# Designing a minibinder against an Rrf2 family transcriptional regulator

A phenylalanine on a helix near the C-terminus marks the site on this target, an Rrf2 family transcriptional regulator. Whether a replacement strengthens, weakens or maintains binding is judged by computation, and the structures are likewise computed rather than measured.

Target sequence: MKINTKVRYGLRAMIEISISNSSSGIQQKEISANQDIPLNYLDSIITGLRNAGLIVNYSGKSSGYILTKSAAEISVYDVYRAFEPELTLVNCSCPGNECKKINICPTKDYWFELNNTIKTQMMSTTLFDLITNNN

Starting binder, 85 residues: SDVNEVARIARELKRQGYVKELRRLLNAAKYVVKLASDEAESIFEYFIRKHPPFNTPRFKRALLEVAKSKGAIEELIEKLKEVLQ

In silico complex, binder last:
């Protein structure tokens, strides 16, 4: 399993926005420079984060970005969902046809439990937790 | 002072081996020092719940009192740096 590059860069962008000292938000160019994200790629990241309701412009189109809620209220899973569908490690349901062995599969409960463990960790880890874990 | 109370508890936790948890507390203080005091209080409450060694009535009371003043938070940052040296 690989984490989408947009999720990885999205988390770095959200961290940068969270730690910004500017009361009027942080500009996209500054995020790009501080996190070493190409500016045009960052534009697509910002669009996804804004559409997910995680950031807004402080005042207008050319203003900086701010969080819509506390860093302690935005989970890693919230950022993941801005760019990915619901986390699913295995496709036991199979596209359109569902796995015919779903009720008797000896490994089904293991994969479901592992999926829930990972999802729970992502949901319980906030931007604030990531900020305080550095160092 | 409440800063001194937090620092005393921090020194005891360091002696018990909670260096990583104290580093997290220092980082939390550095983050919240730039926030409004009610927001700082809310984040410190979240921090205390998230990190069991700090989840005691005595520590909570002292830390939340520190959160009411930017100056107190700044002083706490310096005390925690000393504890962690």
């Amino acid at each position: 399993m690989k984490i989408n590059t947009k999720v990885r860069y999205g988390l770095r962008a959200m961290i940068e926005i969270s730690i910004s000292n500017s009361s009027s938000g942080i500009q996209q160019k500054e995020i790009s420079a501080n996190q070493d994200i190409p500016l045009n790629y960052l534009d697509s990241i910002i669009t996804g984060l804004r559409n997910a309701g995680l950031i807004v412009n402080y005042s207008g189109k050319s203003s900086g970005y701010i969080l819509t809620k506390s860093a302690a209220e935005i989970s890693v899973y919230d950022v993941y969902r801005a760019f990915e569908p619901e986390l699913t490690l295995v496709n036991c349901s199979c596209p359109g046809n569902e796995c015919k062995k779903i009720n008797i599969c000896p490994t089904k409960d293991y994969w479901f439990e592992l999926n829930n463990t990972i999802k729970t960790q992502m949901m319980s880890t906030t931007l604030f937790d990531l900020i305080t874990n550095n160092n | 002072s409440d800063v001194n109370e937090v620092a005393r508890i921090a020194r005891e936790l360091k002696r018990q081996g909670y260096v990583k948890e104290l580093r997290r507390l220092l980082n939390a203080a550095k983050y919240v020092v730039k926030l409004a005091s009610d927001e700082a209080e809310s984040i410190f409450e979240y921090f205390i719940r998230k990190h069991p060694p700090f989840n005691t009535p005595r520590f909570k009371r002292a830390l939340l009192e520190v959160a009411k003043s930017k100056g107190a938070i700044e002083e706490l940052i310096e005390k925690l740096k000393e504890v962690l040296q």

The binder's second and third helices face that phenylalanine, the target's Phe128, and its neighbours. Every replacement is made in the binder. Each variant is built on and compared with the current lead, initially the starting design.

## 1. Leu35Val

After Leu35Val, does the binder bind the target more or less avidly?

Prediction: More avidly, it seems. Leucine at this helix 2 position makes no lasting contact, whereas valine rests against the target's Asn21. The shorter side chain probably fits better, although the binder's Lys34 loses its hydrogen bond to Asn21. Val35 is carried forward.

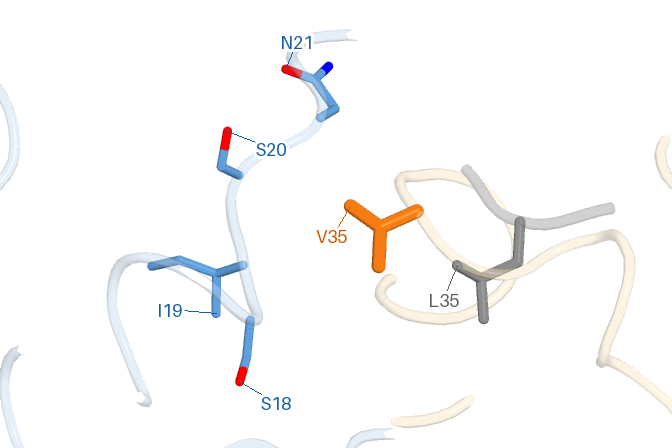
Leu35Val, with the old side chain in gray, the new one in orange and target residues Ser18 to Asn21 in blue. Only one of the repeated predictions is pictured each time, with dashes for its possible hydrogen bonds; a bond that most other predictions lack is treated as absent in the text.

## 2. Val35His and Glu39Leu

Is complex formation favoured or disfavoured by Val35His with Glu39Leu?

Prediction: Strongly disfavoured. No reliable bound arrangement emerges. Histidine may crowd the target's Asn21, or leucine may suit the loop position beside the target's Ser70 poorly; the effects cannot be separated.

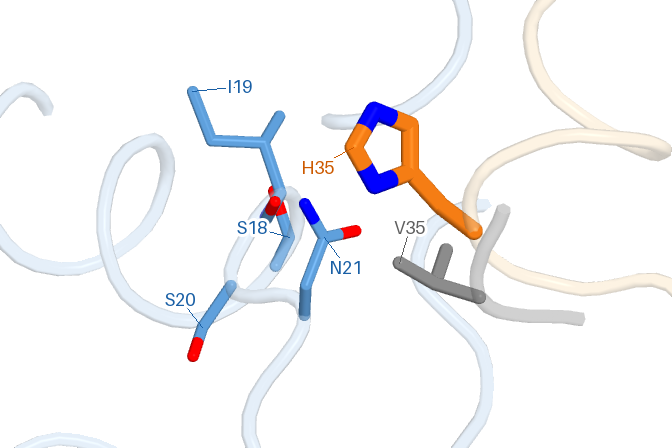
Val35His beside target residues Ser18 to Asn21.

## 3. Arg23Lys and Tyr46Lys

What is the expected effect of Arg23Lys with Tyr46Lys on binding?

Prediction: Expected to diminish it greatly. The binder cannot be placed with confidence. Its Arg23 only grazes the target's Asn135, while Tyr46, on helix 3, lies against the target's Ala72 and Phe128 and hydrogen-bonds to Thr126 and Asp129. Losing tyrosine is the likelier cause.

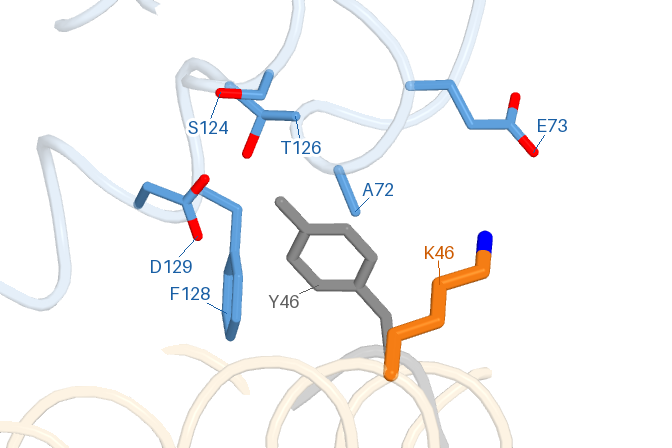
Tyr46Lys among target residues Ala72, Thr126, Phe128 and Asp129.

## 4. Ala28Leu

Does Ala28Leu make binding more or less avid?

Prediction: Far less avid, it seems. Ala28, on helix 2, sits against the target's Phe128. With leucine there is no dependable complex, suggesting room for little more than a methyl group.

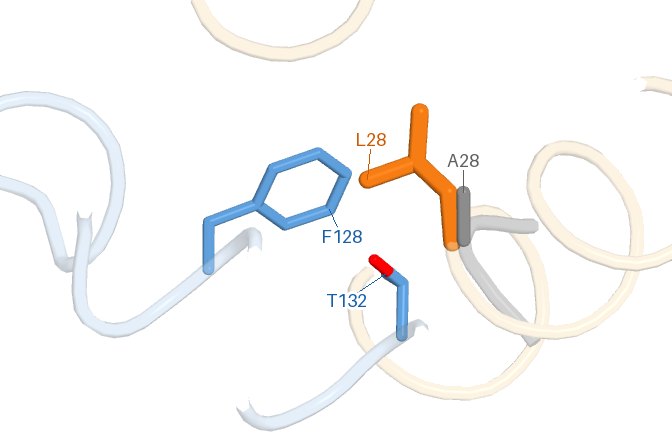
Ala28Leu facing the target's Phe128 and Thr132.

## 5. Val35Phe and Tyr46Val

Do Val35Phe and Tyr46Val favour or disfavour the complex?

Prediction: They strongly disfavour it. The binder's placement becomes uncertain. Valine cannot supply tyrosine's hydrogen bonds, and phenylalanine may be too bulky beside the target's Asn21. Either could be responsible.

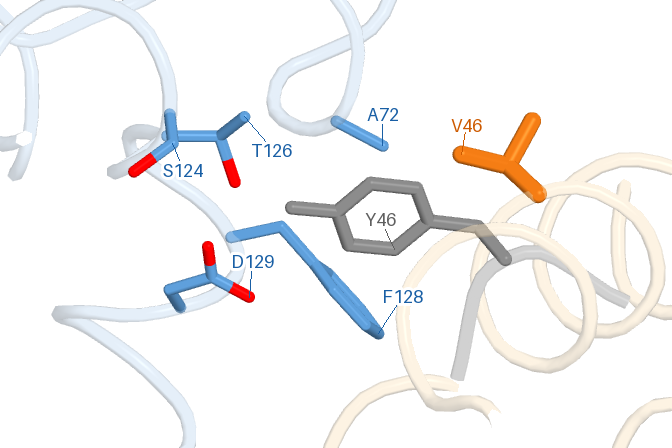
Tyr46Val near target residues Ala72, Thr126, Phe128 and Asp129.

## 6. Tyr46Phe

How is Tyr46Phe expected to affect binding?

Prediction: It should diminish binding sharply. The ring remains, yet no convincing complex results. Only the hydroxyl is missing, which points to its hydrogen bonds with the target's Thr126 and Asp129 as an anchor.

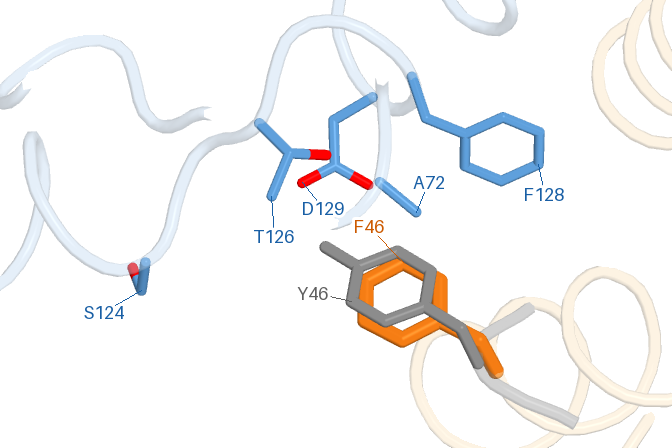
Tyr46Phe beside the target's Thr126, Phe128 and Asp129.

## 7. Lys34Thr and Phe47Tyr

After Lys34Thr and Phe47Tyr, is the target bound more or less avidly?

Prediction: Less avidly, it seems. On helix 2, threonine loses lysine's hydrogen bond to the backbone of the target's Ile19. On helix 3, tyrosine loses phenylalanine's contact with the target's Phe128. Either loss may outweigh a new hydrogen bond from the binder's Glu39 to the target's Ser70.

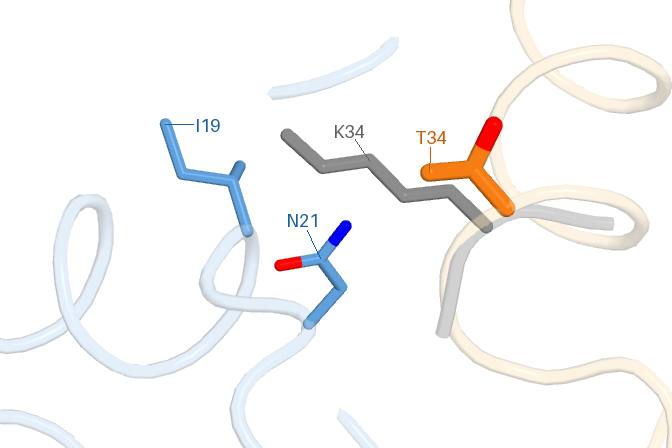
Lys34Thr near the target's Ile19 and Asn21.

## 8. Arg23Lys and Tyr46His

Is association favoured or disfavoured by Arg23Lys with Tyr46His?

Prediction: Heavily disfavoured. No clear binding mode appears. Histidine can form hydrogen bonds but probably lacks tyrosine's reach toward the target's Thr126 and Asp129. A contribution from Arg23Lys remains possible.

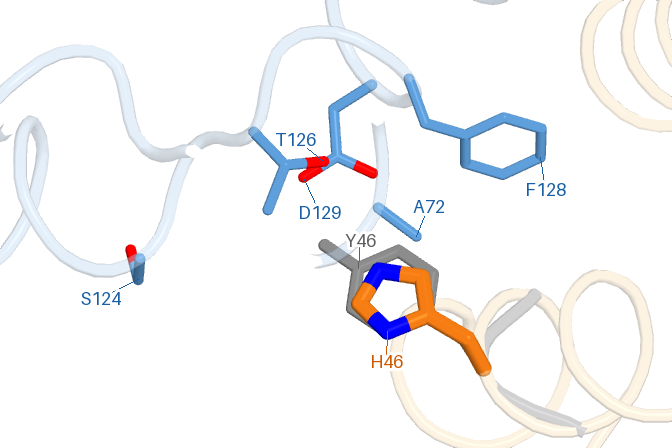
Tyr46His facing target residues Thr126, Phe128 and Asp129.

## 9. Asn27Leu and Val35Ala

What effect on binding is expected from Asn27Leu with Val35Ala?

Prediction: Expected to enhance it. On helix 2, Leu27 gives up a hydrogen bond to the target's Thr132 backbone but touches Thr132 and Asn134. The binder's Ala35 and Tyr31 now meet the target's Ile19, perhaps because alanine allows a closer approach, while its Lys34 disengages. Both replacements enter the current lead.

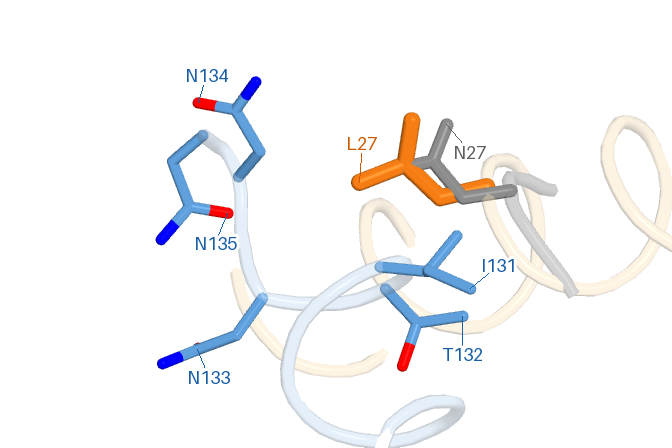
Asn27Leu alongside target residues Ile131 to Asn135.

## 10. Leu27Asn

After Leu27Asn, is binding more or less avid?

Prediction: Apparently neither; binding looks about the same. Asparagine hydrogen-bonds to the target's backbone at Thr132 and Asn134, seemingly an even trade for leucine's packing. This suggests that Val35Ala supplies the previous gain. The current lead keeps Leu27.

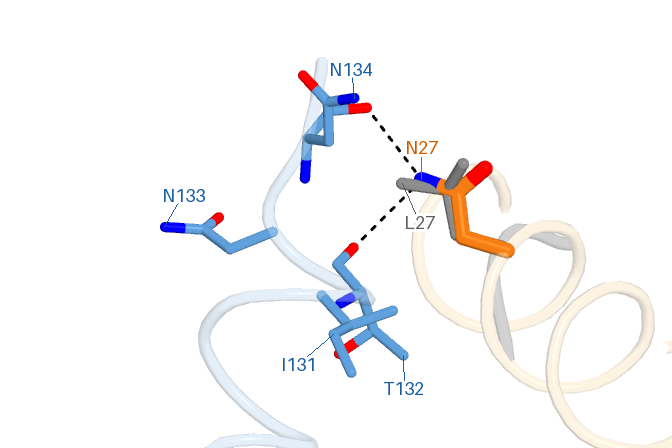
Leu27Asn alongside target residues Ile131 to Asn134.

## 11. Leu27Asn and Pro53Val

Is complex formation favoured or disfavoured by Leu27Asn with Pro53Val?

Prediction: Favoured. Asn27 makes the same backbone hydrogen bonds that bring no gain alone, implicating Pro53Val. Neither proline nor valine at this loop position steadily touches the target, so contacts do not explain the improvement. Both replacements are kept.

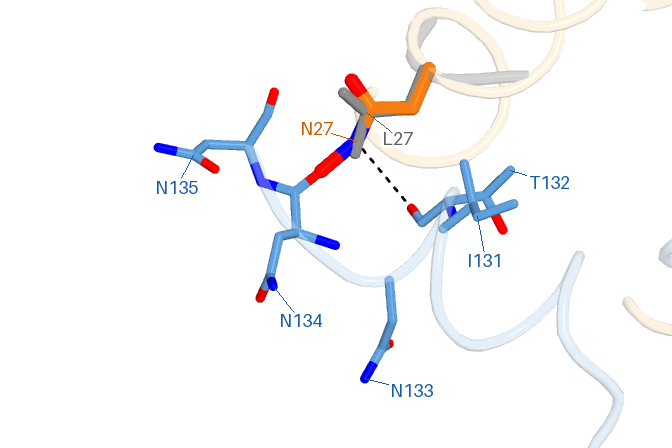
Leu27Asn near target residues Ile131 to Asn135.

## 12. Lys50Ser

What is Lys50Ser expected to do to binding?

Prediction: Diminish it greatly. From helix 3, Lys50 forms a salt bridge with the target's Asp129 and a hydrogen bond to its Ser124 backbone. Serine, short and uncharged, makes neither, which likely explains the drop.

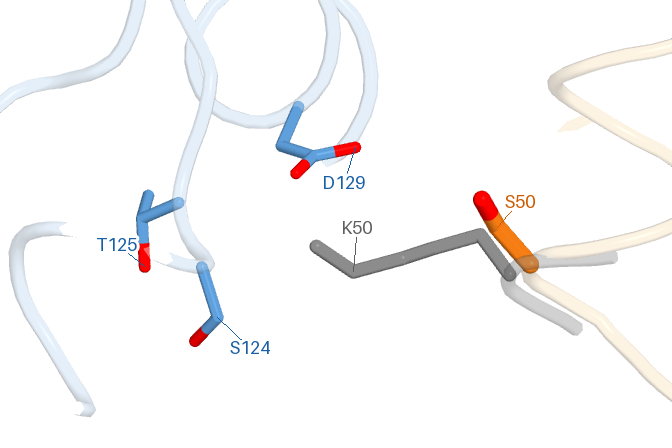
Lys50Ser opposite the target's Ser124, Thr125 and Asp129.

## 13. Tyr31Leu and Tyr46Ser

With Tyr31Leu and Tyr46Ser, does the binder hold on more or less avidly?

Prediction: Much less avidly, it seems. No trustworthy complex forms. Tyr31, on helix 2, covers the target's Ile19, Phe128 and Ile131 and hydrogen-bonds to its Ser18 backbone. Losing that may hurt, but removing Tyr46 could be enough by itself.

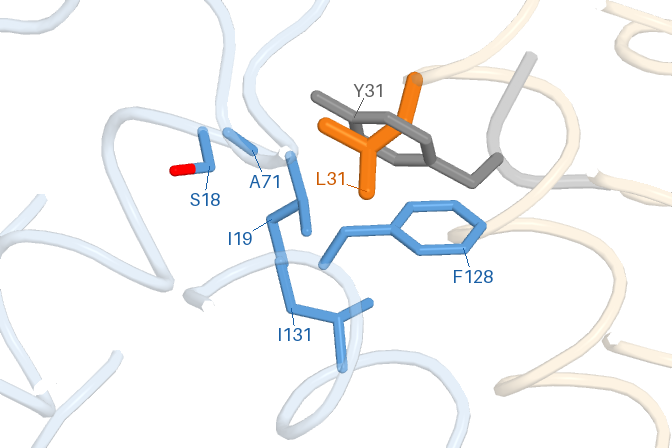
Tyr31Leu among target residues Ser18, Ile19, Phe128 and Ile131.

## 14. Ile43Trp

Does Ile43Trp favour or disfavour complex formation?

Prediction: It strongly disfavours it. Isoleucine, on helix 3, touches the target's Phe128; tryptophan also reaches Ser70, Ala71 and Ala72. However, the binder's Ala28, Glu39 and Tyr46 each lose an interaction, suggesting that the large ring wedges the surfaces apart.

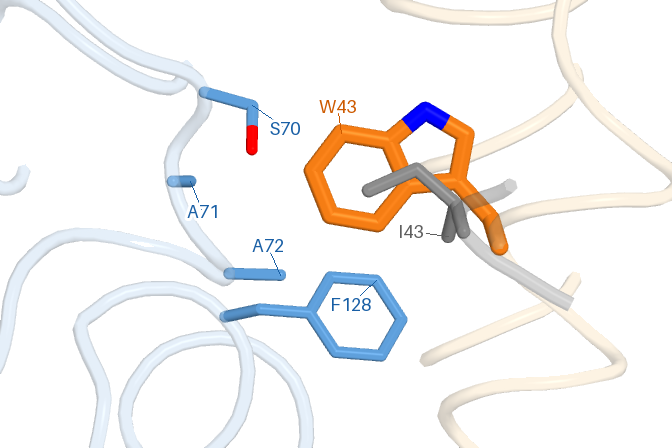
Ile43Trp beside target residues Ser70, Ala71, Ala72 and Phe128.

## 15. Asn27Asp and Glu39Leu

What is the expected effect of Asn27Asp with Glu39Leu?

Prediction: Expected to diminish binding greatly. Both new side chains touch the target, but the hydrogen bonds to its Ser70 and to the backbone of Thr132 and Asn134 disappear. Aspartate lacks asparagine's donor group and leucine's side chain is nonpolar, so both may contribute.

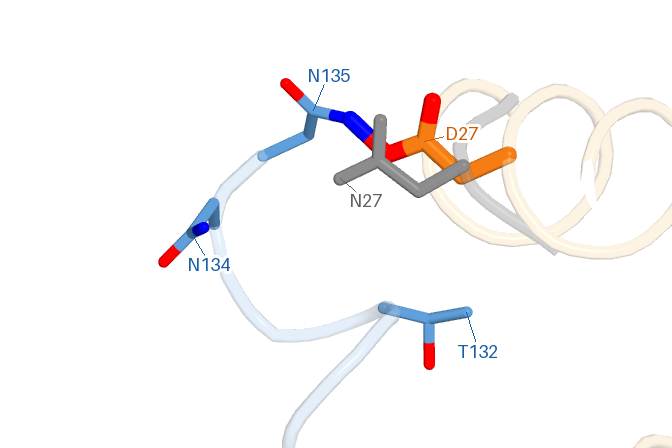
Asn27Asp near the target's Thr132, Asn134 and Asn135.

## 16. Ile43Leu

After Ile43Leu, does the binder bind more or less avidly?

Prediction: More avidly, it seems. Leucine keeps the contact with the target's Phe128, while the binder's Arg24 and Tyr31 gain packing against the target's Thr132 and Ser18, respectively. Different branching at equal size may seat the helices better. Leu43 joins the current lead.

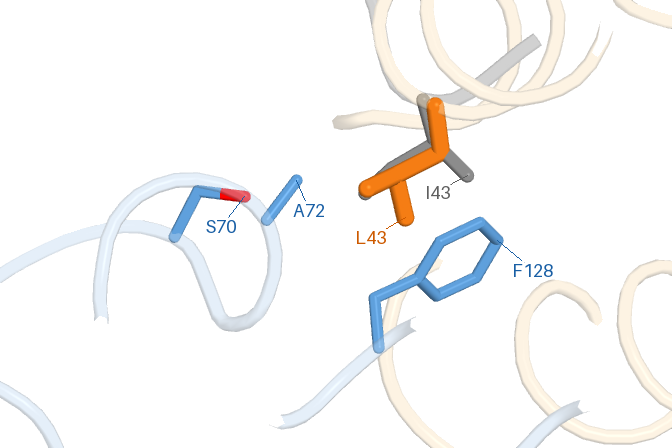
Ile43Leu beside the target's Ser70, Ala72 and Phe128.

## 17. Ala35His and Glu39Lys

Is the complex favoured or disfavoured by Ala35His with Glu39Lys?

Prediction: Strongly disfavoured. Histidine adds hydrogen bonds to the target's backbone at Ile19 and Ser20, but lysine only brushes the target's Ser70, losing glutamate's hydrogen bond. That loss, the charge reversal or histidine's bulk could be responsible.

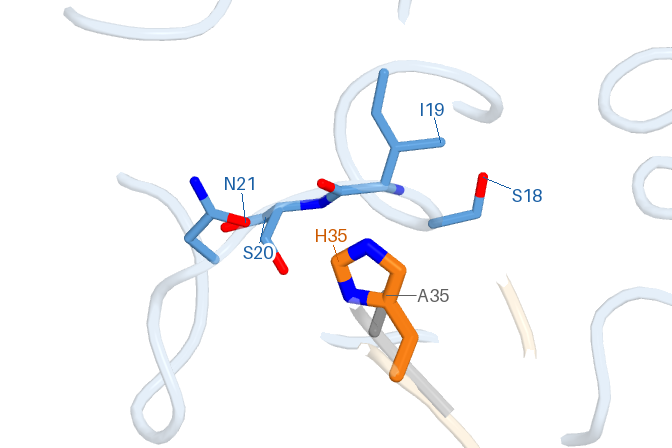
Ala35His facing target residues Ser18 to Asn21.

## 18. Ala35Asn and Glu39Leu

How should Ala35Asn with Glu39Leu affect binding?

Prediction: Expected to diminish it. Asparagine hydrogen-bonds to the target's Asn21 and the backbone of Ile19 and Ser20. Yet the bond to the target's Ser70 goes, as does the binder's Arg24 packing against the target's Thr132. The added bonds apparently do not compensate.

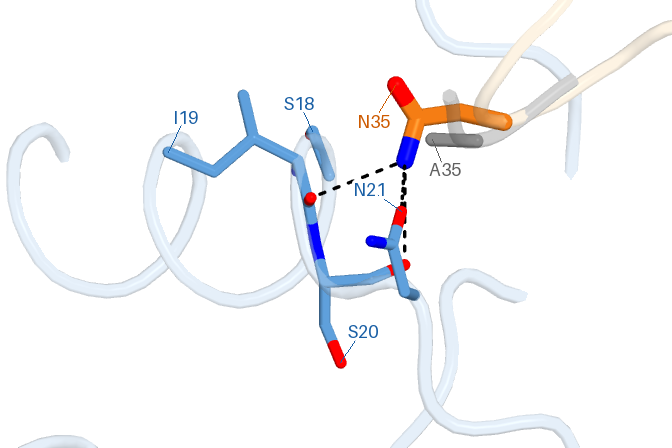
Ala35Asn facing target residues Ser18 to Asn21.

## 19. Ala28Val

Does Ala28Val leave binding more or less avid?

Prediction: Far less avid, it seems. Valine reaches the target's Thr132 as well as Phe128, but the binder's Arg24, Tyr31 and Tyr46 each lose some packing. As with leucine here, extra bulk probably disturbs the surrounding fit.

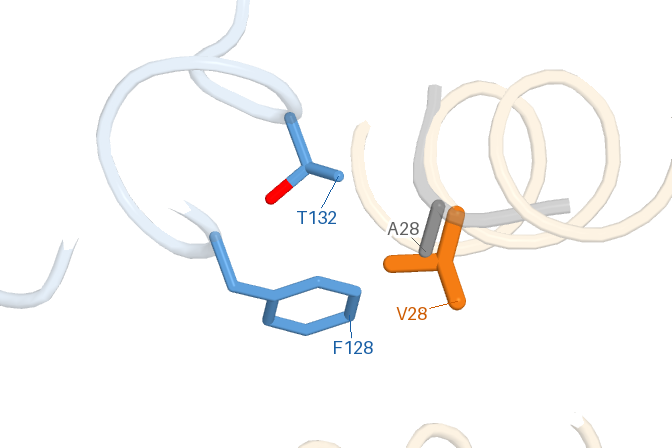
Ala28Val facing the target's Phe128 and Thr132.

## What this target wants from a binder

The best design is variant 16, predicted to bind far better than the start, with a confidently modelled interface. Its net replacements are Leu35Ala, Ile43Leu and Pro53Val.

Final sequence: SDVNEVARIARELKRQGYVKELRRLLNAAKYVVKAASDEAESLFEYFIRKHPVFNTPRFKRALLEVAKSKGAIEELIEKLKEVLQ

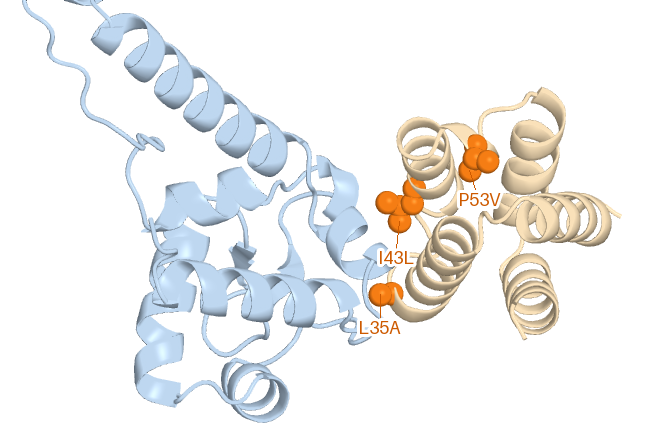
The final complex, with the target in pale blue, the binder in pale orange and side chains that differ from the start as orange spheres.

The predictions favour a snug hydrophobic surround for the target's Phe128, formed by the binder's Ala28, Tyr31, Leu43, Tyr46 and Phe47. Binder position 28 does best with tiny alanine, and position 43 with medium-sized leucine. Beside this patch, they favour tyrosine at 46, hydroxyl included, and positively charged lysine at 50, both engaging the target's Asp129.

At the edges, they favour alanine at binder position 35, against the target's Ile19, and accept asparagine or leucine at 27. Val53 appears to help indirectly. The binder's Tyr31, Glu39 and Phe47 seem worth keeping, though none is replaced alone.

The predictions argue against enlarging position 28, putting a bulky ring at 43, or removing the polar groups at 46 and 50. Extra contacts at one position offer little when they come at the cost of the fit elsewhere.